Biochemist: The target is L-dopachrome isomerase from Galdieria, possibly a single domain of it, and the binder is an antibody Fv.

Target: MPALIVTTNAFFTDEVLKQLLPQLSKNVAEALGKPEHYMCVGVTKATMIFGGSDEPCAFTTLSSIGSISRKSNEKVSAVVCDLLQKYLKVSPSRTYIQFTDSPPENFGHNSSTF

Starting binder: VH: EVQLVESGGGLVQPGGSLRLSCAASGFTLSRYDMHWVRQAPGKGLEWVGAIFFVPGLKNYADSVKGRFTISADTSKNTAYLQMNSLRAEDTAVYYCARGYIIGDEIKVDYWGQGTLVTVSS VL: DIQMTQSPSSLSASVGDRVTITCRASQVVLIYLAWYQQKPGKAPKLLIYAADTLESGVPSRFSGSGSGTDFTLTISSLQPEDFATYYCQQLYDASSTFGQGTKVEIK

A model of the two together, with the target as the first chain:
Amino acid sequence: MPALIVTTNAFFTDEVLKQLLPQLSKNVAEALGKPEHYMCVGVTKATMIFGGSDEPCAFTTLSSIGSISRKSNEKVSAVVCDLLQKYLKVSPSRTYIQFTDSPPENFGHNSSTF
Amino acid sequence: EVQLVESGGGLVQPGGSLRLSCAASGFTLSRYDMHWVRQAPGKGLEWVGAIFFVPGLKNYADSVKGRFTISADTSKNTAYLQMNSLRAEDTAVYYCARGYIIGDEIKVDYWGQGTLVTVSS
Amino acid sequence: DIQMTQSPSSLSASVGDRVTITCRASQVVLIYLAWYQQKPGKAPKLLIYAADTLESGVPSRFSGSGSGTDFTLTISSLQPEDFATYYCQQLYDASSTFGQGTKVEIK
């Protein structure tokens, strides 16, 4: 059950998001080895600095029940960085990704947990 | 114990409609995926469609899109397959089956006994 | 839709034989493949899920292997009760699909 949220100070339009969100959903789910129809993706804008600079940056969180390992995290990191650079013009060097392996009881859905 | 019981099968003319029911017991239906699978006499299994409670969406095989609708009544712990514009090739035993989705486990583990639908002039 | 092609369509074998059934997907399905056994007049029974994980209560003579597009169900020593038709199913795509089935007959 993967969920990915991107927080960025980069400028984007609705048209850019209509392209970016499907690409994140498909490619991140594939990198995790999970069916896309379980993937939840969001992009949000915030006032941010990174390294004391307000140049474009991103902080991304990925929560998943399983599929969190060095190998899968490196695949996801590459995919996310590529897509954020392509669509949002955020450099990989200014993108953090935090990975969280959630036990099922810590992941809620449908008024319950997994 | 987990049980699924299909009902509502029978004889119907081409172009007709029929609604199948899948009564679930031993589990809460809305916490699982519910699949419909059919098997024509002497033929293999054909996936018809499912209601996926994660992410709360439905999907259908191309052969039945626009004619069949899956729904559920959570108060009755029952799923439904509404079949419209029936054709002779829809003749089959119809099964409902529970999809198990916890973490990395994706499987279809419990099946009903099936209900026969015959579409004949 | 992802097409699932099973081989062979049918086979005859003796008790004690090693039986191998293959399933090929037209597109990558990763490990999201299940195997079912169906006896005449009965609903299918789950044998294997996630390509290689044995369902609880299923005899250890059944095993699955593969990932991506090519998958195998193996029965290490065929028993009289294994006379049945076997199906694979991909659960990777939201539009799931079954193979056409493999009928196993006892000589």

Where is the site?

Structural biologist: It spans Glu30 to Tyr38, Met1, and loop residues including His109, Asn110 and Phe114. Binder residues take H: for heavy or L: for light, target residues have no prefix, and numbering is sequential along each chain. All structures and binding effects here are computed, not measured.

Biochemist: Imagine a variant differing only by L:Tyr32Gln, in CDR-L1. How does its affinity compare?

Structural biologist: Predicted affinity is comparable, so the starting design remains the current lead. Tyrosine lies against Gly33, Lys34 and Pro35 and hydrogen-bonds to the Gly33 backbone. Glutamine keeps that bond and the Pro35 contact, suggesting the ring is dispensable.

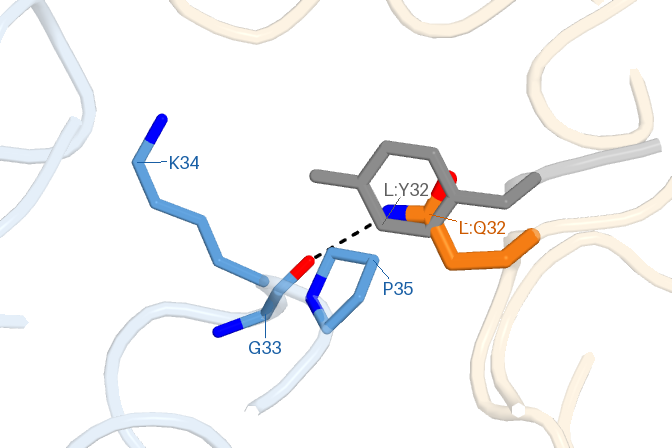
L:Tyr32Gln beside Gly33, Lys34 and Pro35, with the old side chain gray, the new one orange and target residues blue. These views use one predicted model apiece and draw its polar contacts as dashes; the text goes by what most predictions agree on, which may be fewer bonds.

Biochemist: How would binding shift with H:Val54Tyr, in CDR-H2?

Structural biologist: It is predicted to weaken. Valine nestles among Tyr38, His109 and Phe114. The variant cannot be placed reliably, but tyrosine may be too bulky for that space.

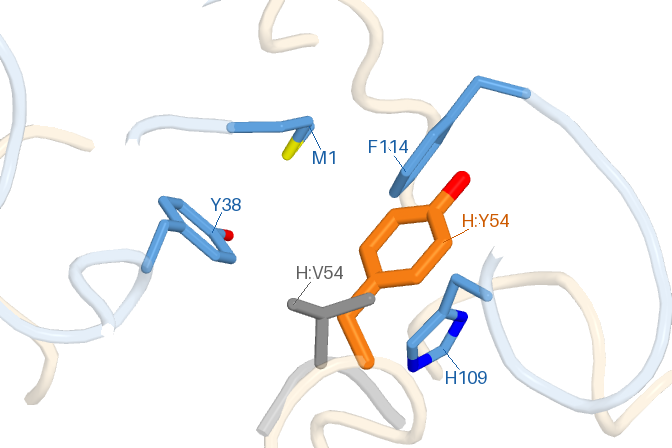
H:Val54Tyr with Met1, Tyr38, His109 and Phe114.

Biochemist: Does L:Tyr32Ile bind more tightly than the current lead?

Structural biologist: Yes, in the prediction, and it becomes the current lead. Isoleucine gives up the Gly33 hydrogen bond but still covers Lys34 and Pro35, whose nonpolar carbons plausibly suit it. H:Asp104 also gains a bond to the Ser67 backbone, though that appeared with glutamine too.

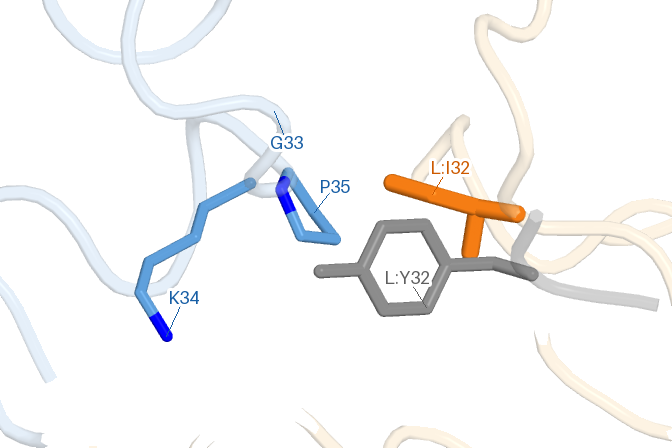
L:Tyr32Ile with Gly33, Lys34 and Pro35.

Biochemist: What is your best estimate for H:Arg31His, in CDR-H1?

Structural biologist: It preserves binding, by this estimate, and the current lead stands. Arginine hydrogen-bonds to Ser112 and the Thr113 backbone, while histidine only grazes them. Those bonds apparently add little, perhaps because water competes for them.

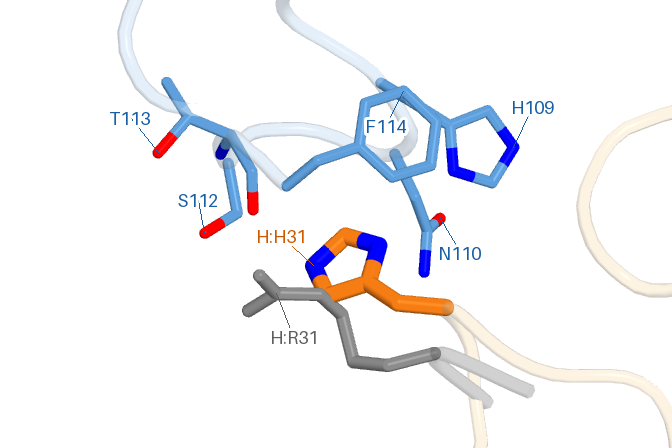
H:Arg31His near Asn110, Ser112 and Thr113.

Biochemist: Characterise the outcome of L:Leu30Phe/L:Ile32Tyr/L:Asp52Ser/L:Asp93Lys.

Structural biologist: Predicted binding improves, and all four mutations enter the current lead. L:Phe30 rests against Glu30 and Gly33, as leucine did, and the restored tyrosine meets Pro35. Position L:52 has no persistent contact either way, and L:93 only brushes His37. Elsewhere, H:Phe53 settles against His109 and Asn110, while H:Asp33 loses its bond to Tyr38. A broader ring or less negative charge near Glu30 might help, but no mutation can be credited separately.

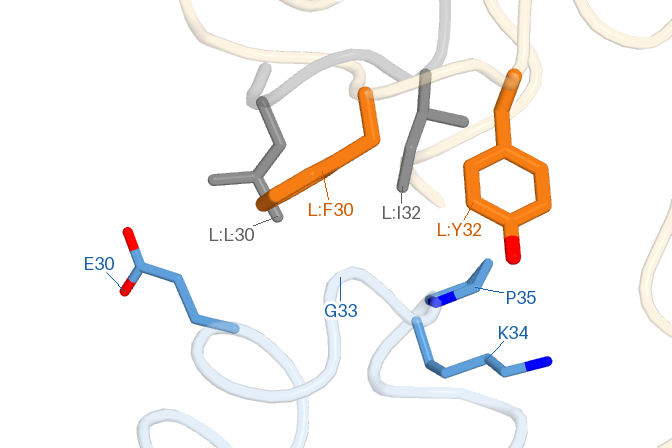
L:Ile32Tyr and L:Leu30Phe with Glu30, Gly33, Lys34 and Pro35.

Biochemist: Is binding lost with H:Val54Ala?

Structural biologist: It declines in the model, so valine stays. Alanine still touches His109 and bonds to it through the backbone, but no longer reaches Tyr38 or Phe114. Hydrogen bonds gained elsewhere seem unable to repay that lost nonpolar contact.

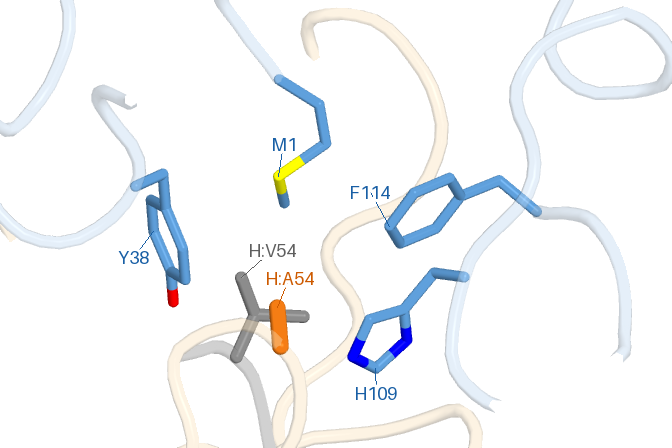
H:Val54Ala with Met1, Tyr38, His109 and Phe114.

Biochemist: Suppose the current lead carries H:Asp33Met/H:Val54Pro/H:Gly103Arg/H:Asp104Leu. How does affinity compare?

Structural biologist: Predicted affinity is far lower, with no trustworthy pose, and the variant is dropped. H:Asp33 and H:Gly103 make only glancing contacts, but the set also replaces the valine among the aromatic rings and removes the salt bridge from H:Asp104, in CDR-H3, to Lys34. Either could matter, as could altered loop shapes.

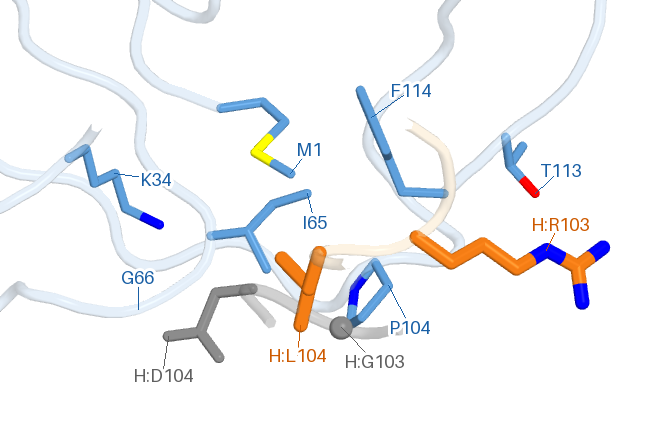
H:Asp104Leu and H:Gly103Arg near Lys34, Ile65, Gly66 and Pro104.

Biochemist: What shift would H:Ser30Ala bring?

Structural biologist: Probably none, by the prediction, and serine stays. It only skims Asn110 in the current lead, and alanine makes no lasting contact, so the hydroxyl seems to contribute little.

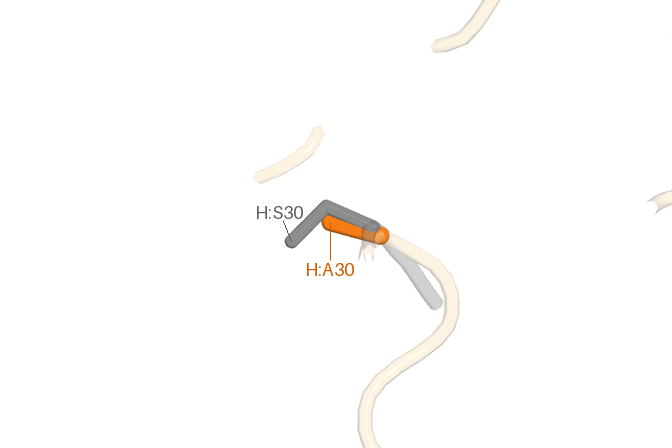
H:Ser30Ala, with no target residue near enough to draw.

Biochemist: Is H:Phe53Ile a tighter binder?

Structural biologist: Yes, it is predicted to be, and it becomes the current lead. The ring's contacts with His109 and Asn110 give way to a backbone hydrogen bond to His109, and H:Ser30 regains its backbone bond to Asn110. The smaller side chain may let the backbones of these loops sit better against the target.

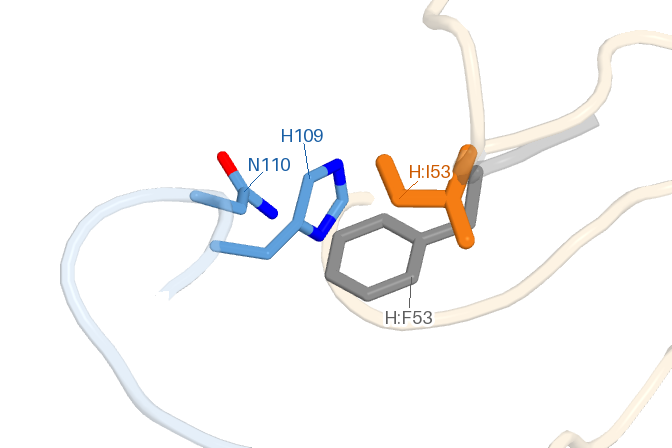
H:Phe53Ile with His109 and Asn110.

Biochemist: Would you estimate that H:Arg31Lys strengthens, weakens or preserves binding?

Structural biologist: Preserves it, by this estimate, so arginine stays. It now only grazes Asn110 and Ser112, and lysine grazes Asn110. As with histidine, this looks like a tolerant edge position.

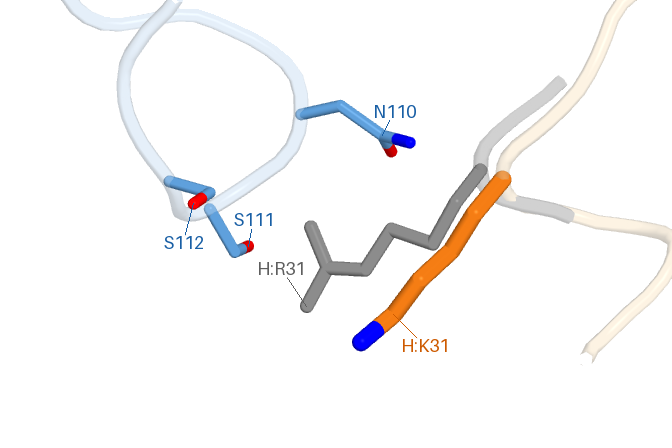
H:Arg31Lys near Asn110, Ser111 and Ser112.

Biochemist: How would you characterise L:Tyr32Arg?

Structural biologist: Predicted binding is severely impaired, and tyrosine stays. Arginine trades the Pro35 contact for a hydrogen bond to the Gly33 backbone and brings positive charge close to Lys34. Repulsion is a likely cause, since uncharged glutamine made the same bond at no apparent cost.

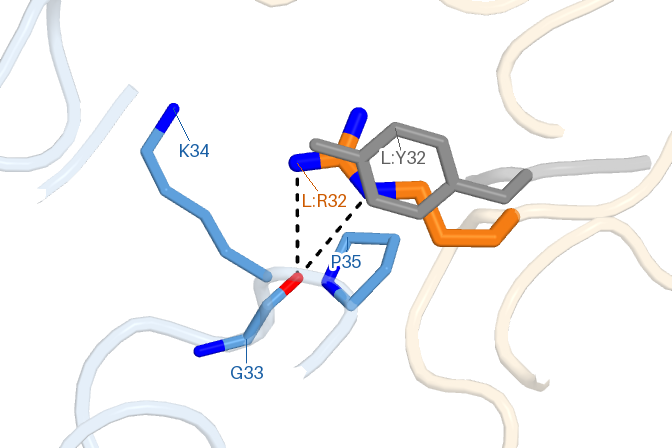
L:Tyr32Arg with Gly33, Lys34 and Pro35.

Biochemist: Does H:Val54His cost any binding?

Structural biologist: Yes, predicted binding falls steeply, so valine stays. Histidine keeps the Tyr38, His109 and Phe114 contacts, reaches Met1 and hydrogen-bonds to His109, while L:Phe30 loses Glu30. Those contacts don't explain such a drop. Burying a larger, polar ring may be costly, which would fit the tyrosine result.

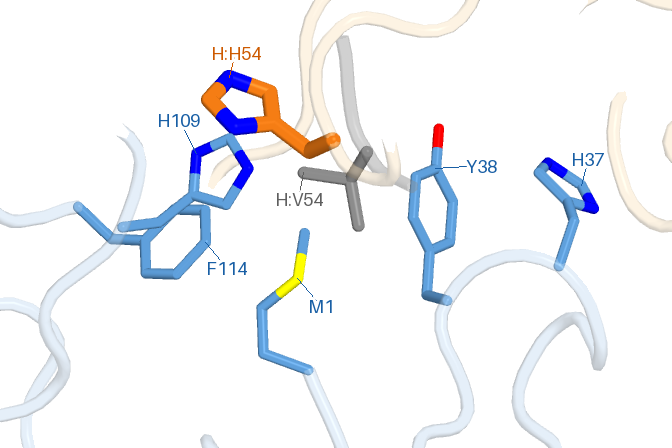
H:Val54His with Met1, His37, Tyr38, His109 and Phe114.

Biochemist: Picture H:Arg31Pro/H:Phe52Tyr/L:Tyr92His/L:Ala94Leu. Where does its affinity fall?

Structural biologist: Far below the current lead's, as computed, so nothing carries forward. In the current lead, H:Phe52 and L:Ala94 both touch His37, and L:Tyr92, in CDR-L3, covers Lys34 and Pro35 while bonding to the Lys34 backbone. The variant has no dependable pose, so crowding at His37, loss of that tyrosine and a proline-distorted CDR-H1 are only possibilities.

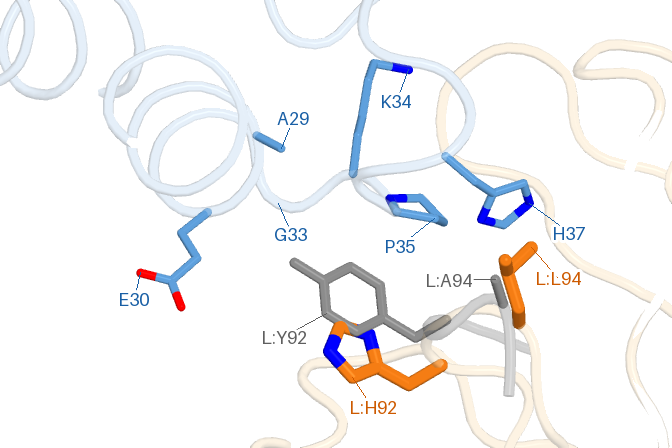
L:Tyr92His and L:Ala94Leu near Lys34, Pro35 and His37.

Biochemist: How would binding respond to H:Pro55Asn/H:Ile101Met/L:Phe30His/L:Lys93Asp?

Structural biologist: It is expected to weaken greatly, and the current lead holds. Asparagine swaps proline's packing against His37 for a bond to its backbone. Methionine keeps isoleucine's Met1 and Tyr38 contacts, histidine keeps Gly33 but loses Glu30, and L:93 still just brushes His37. H:Ile53 also loses its His109 bond, and H:Val54 its Phe114 contact. Several small losses may add up.

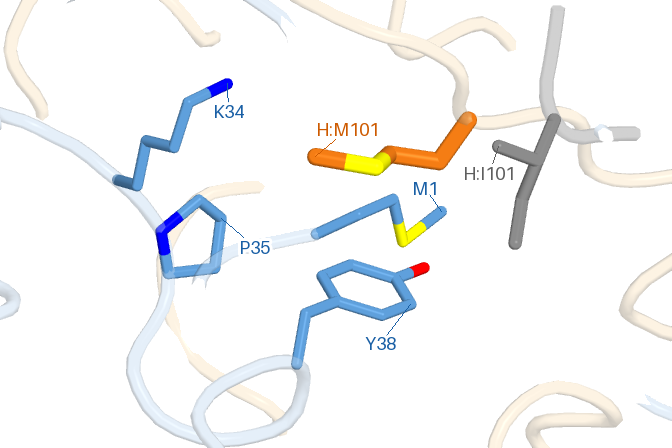
H:Ile101Met with Met1, Lys34, Pro35 and Tyr38.

Biochemist: Does H:Phe52Val/L:Tyr32Gln/L:Leu91Gly/L:Ala94Asp bind more tightly?

Structural biologist: No, predicted binding is much weaker, and the set is discarded. No convincing pose emerges. The mutations shrink one His37 partner, put a charge on another, and trim L:Leu91, which skims Pro35 and His37. Glutamine at L:32 was tolerated alone in the starting design, so the others are likelier suspects.

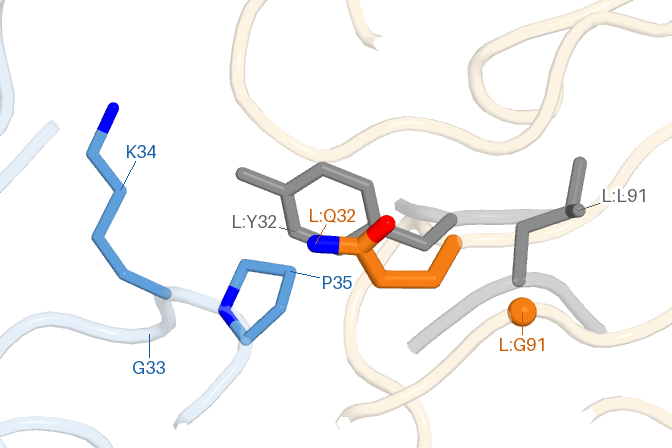
L:Tyr32Gln and L:Leu91Gly laid onto the earlier design's pose, with Gly33, Lys34 and Pro35.

Biochemist: What do you estimate for H:Arg31Tyr/H:Pro55Arg/H:Ile101Val/L:Ala94Asp?

Structural biologist: It weakens binding sharply, by this estimate, leaving the current lead in place. Two small nonpolar neighbors of His37 become charged, and the side chain against Met1 and Tyr38 shortens. L:Ala94Asp recurs from the previous variant, but with the pose uncertain and no separate test, it cannot be singled out.

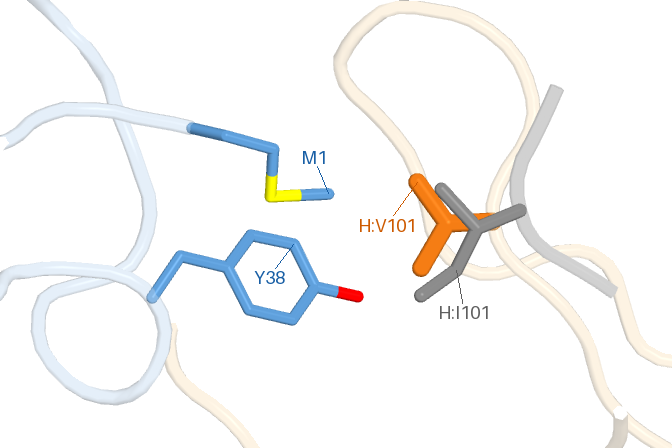
H:Ile101Val laid onto the earlier design's pose, with Met1 and Tyr38.

Biochemist: What is the outcome of H:Pro55Asn alone?

Structural biologist: Predicted binding is impaired, so proline stays. Again, packing against His37 becomes a hydrogen bond to its backbone, and L:Phe30 loses Glu30 despite gains elsewhere. Proline may supply both nonpolar contact and loop rigidity. The drop is smaller than in the combination containing this mutation, suggesting the others also contributed there.

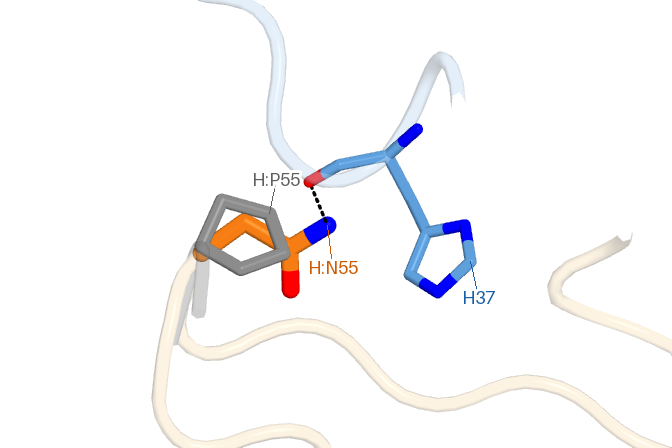
H:Pro55Asn beside His37.

Biochemist: Which design is best overall?

Structural biologist: The current lead, carrying H:Phe53Ile/L:Leu30Phe/L:Asp52Ser/L:Asp93Lys, with L:32 back at its original tyrosine. It is predicted to bind far better than the start, and its interface is modelled with confidence.

Final binder: VH: EVQLVESGGGLVQPGGSLRLSCAASGFTLSRYDMHWVRQAPGKGLEWVGAIFIVPGLKNYADSVKGRFTISADTSKNTAYLQMNSLRAEDTAVYYCARGYIIGDEIKVDYWGQGTLVTVSS VL: DIQMTQSPSSLSASVGDRVTITCRASQVVFIYLAWYQQKPGKAPKLLIYAASTLESGVPSRFSGSGSGTDFTLTISSLQPEDFATYYCQQLYKASSTFGQGTKVEIK

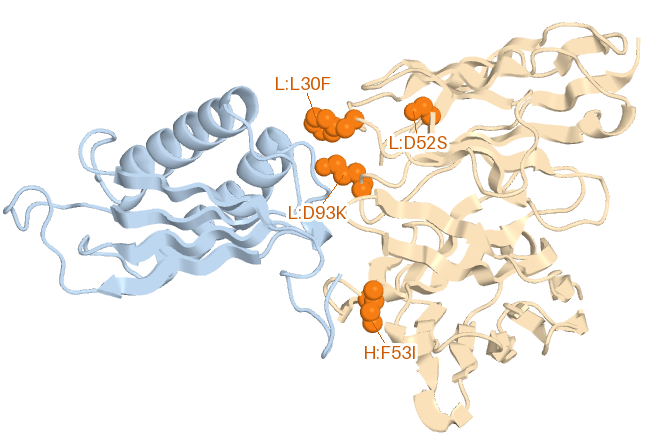
The final complex, with the target pale blue, the binder pale orange and side chains that differ from the start as orange spheres.

Biochemist: So what does this target want from a binder?

Structural biologist: The predictions favor closely fitted, mostly nonpolar side chains. The clearest case is valine at H:54, among Tyr38, His109 and Phe114, where both smaller and bulkier replacements fare worse. Beside it, they favor isoleucine over phenylalanine at H:53, with a backbone bond to His109, and proline at H:55 against His37. L:32 suits an uncharged residue that touches Pro35.

The modelled interface also rests on H:Phe52 and L:Ala94 at His37, H:Ile101 and H:Ile106 at Tyr38, L:Phe30 at Glu30 and Gly33, L:Tyr92 over Lys34 and Pro35, and the H:Asp104 salt bridge to Lys34, although none is tested alone. H:30 and H:31 tolerate the single changes tried. The predictions argue against positive charge at L:32 beside Lys34, large rings at H:54, and giving up snug packing at H:54 or H:55 for an extra hydrogen bond.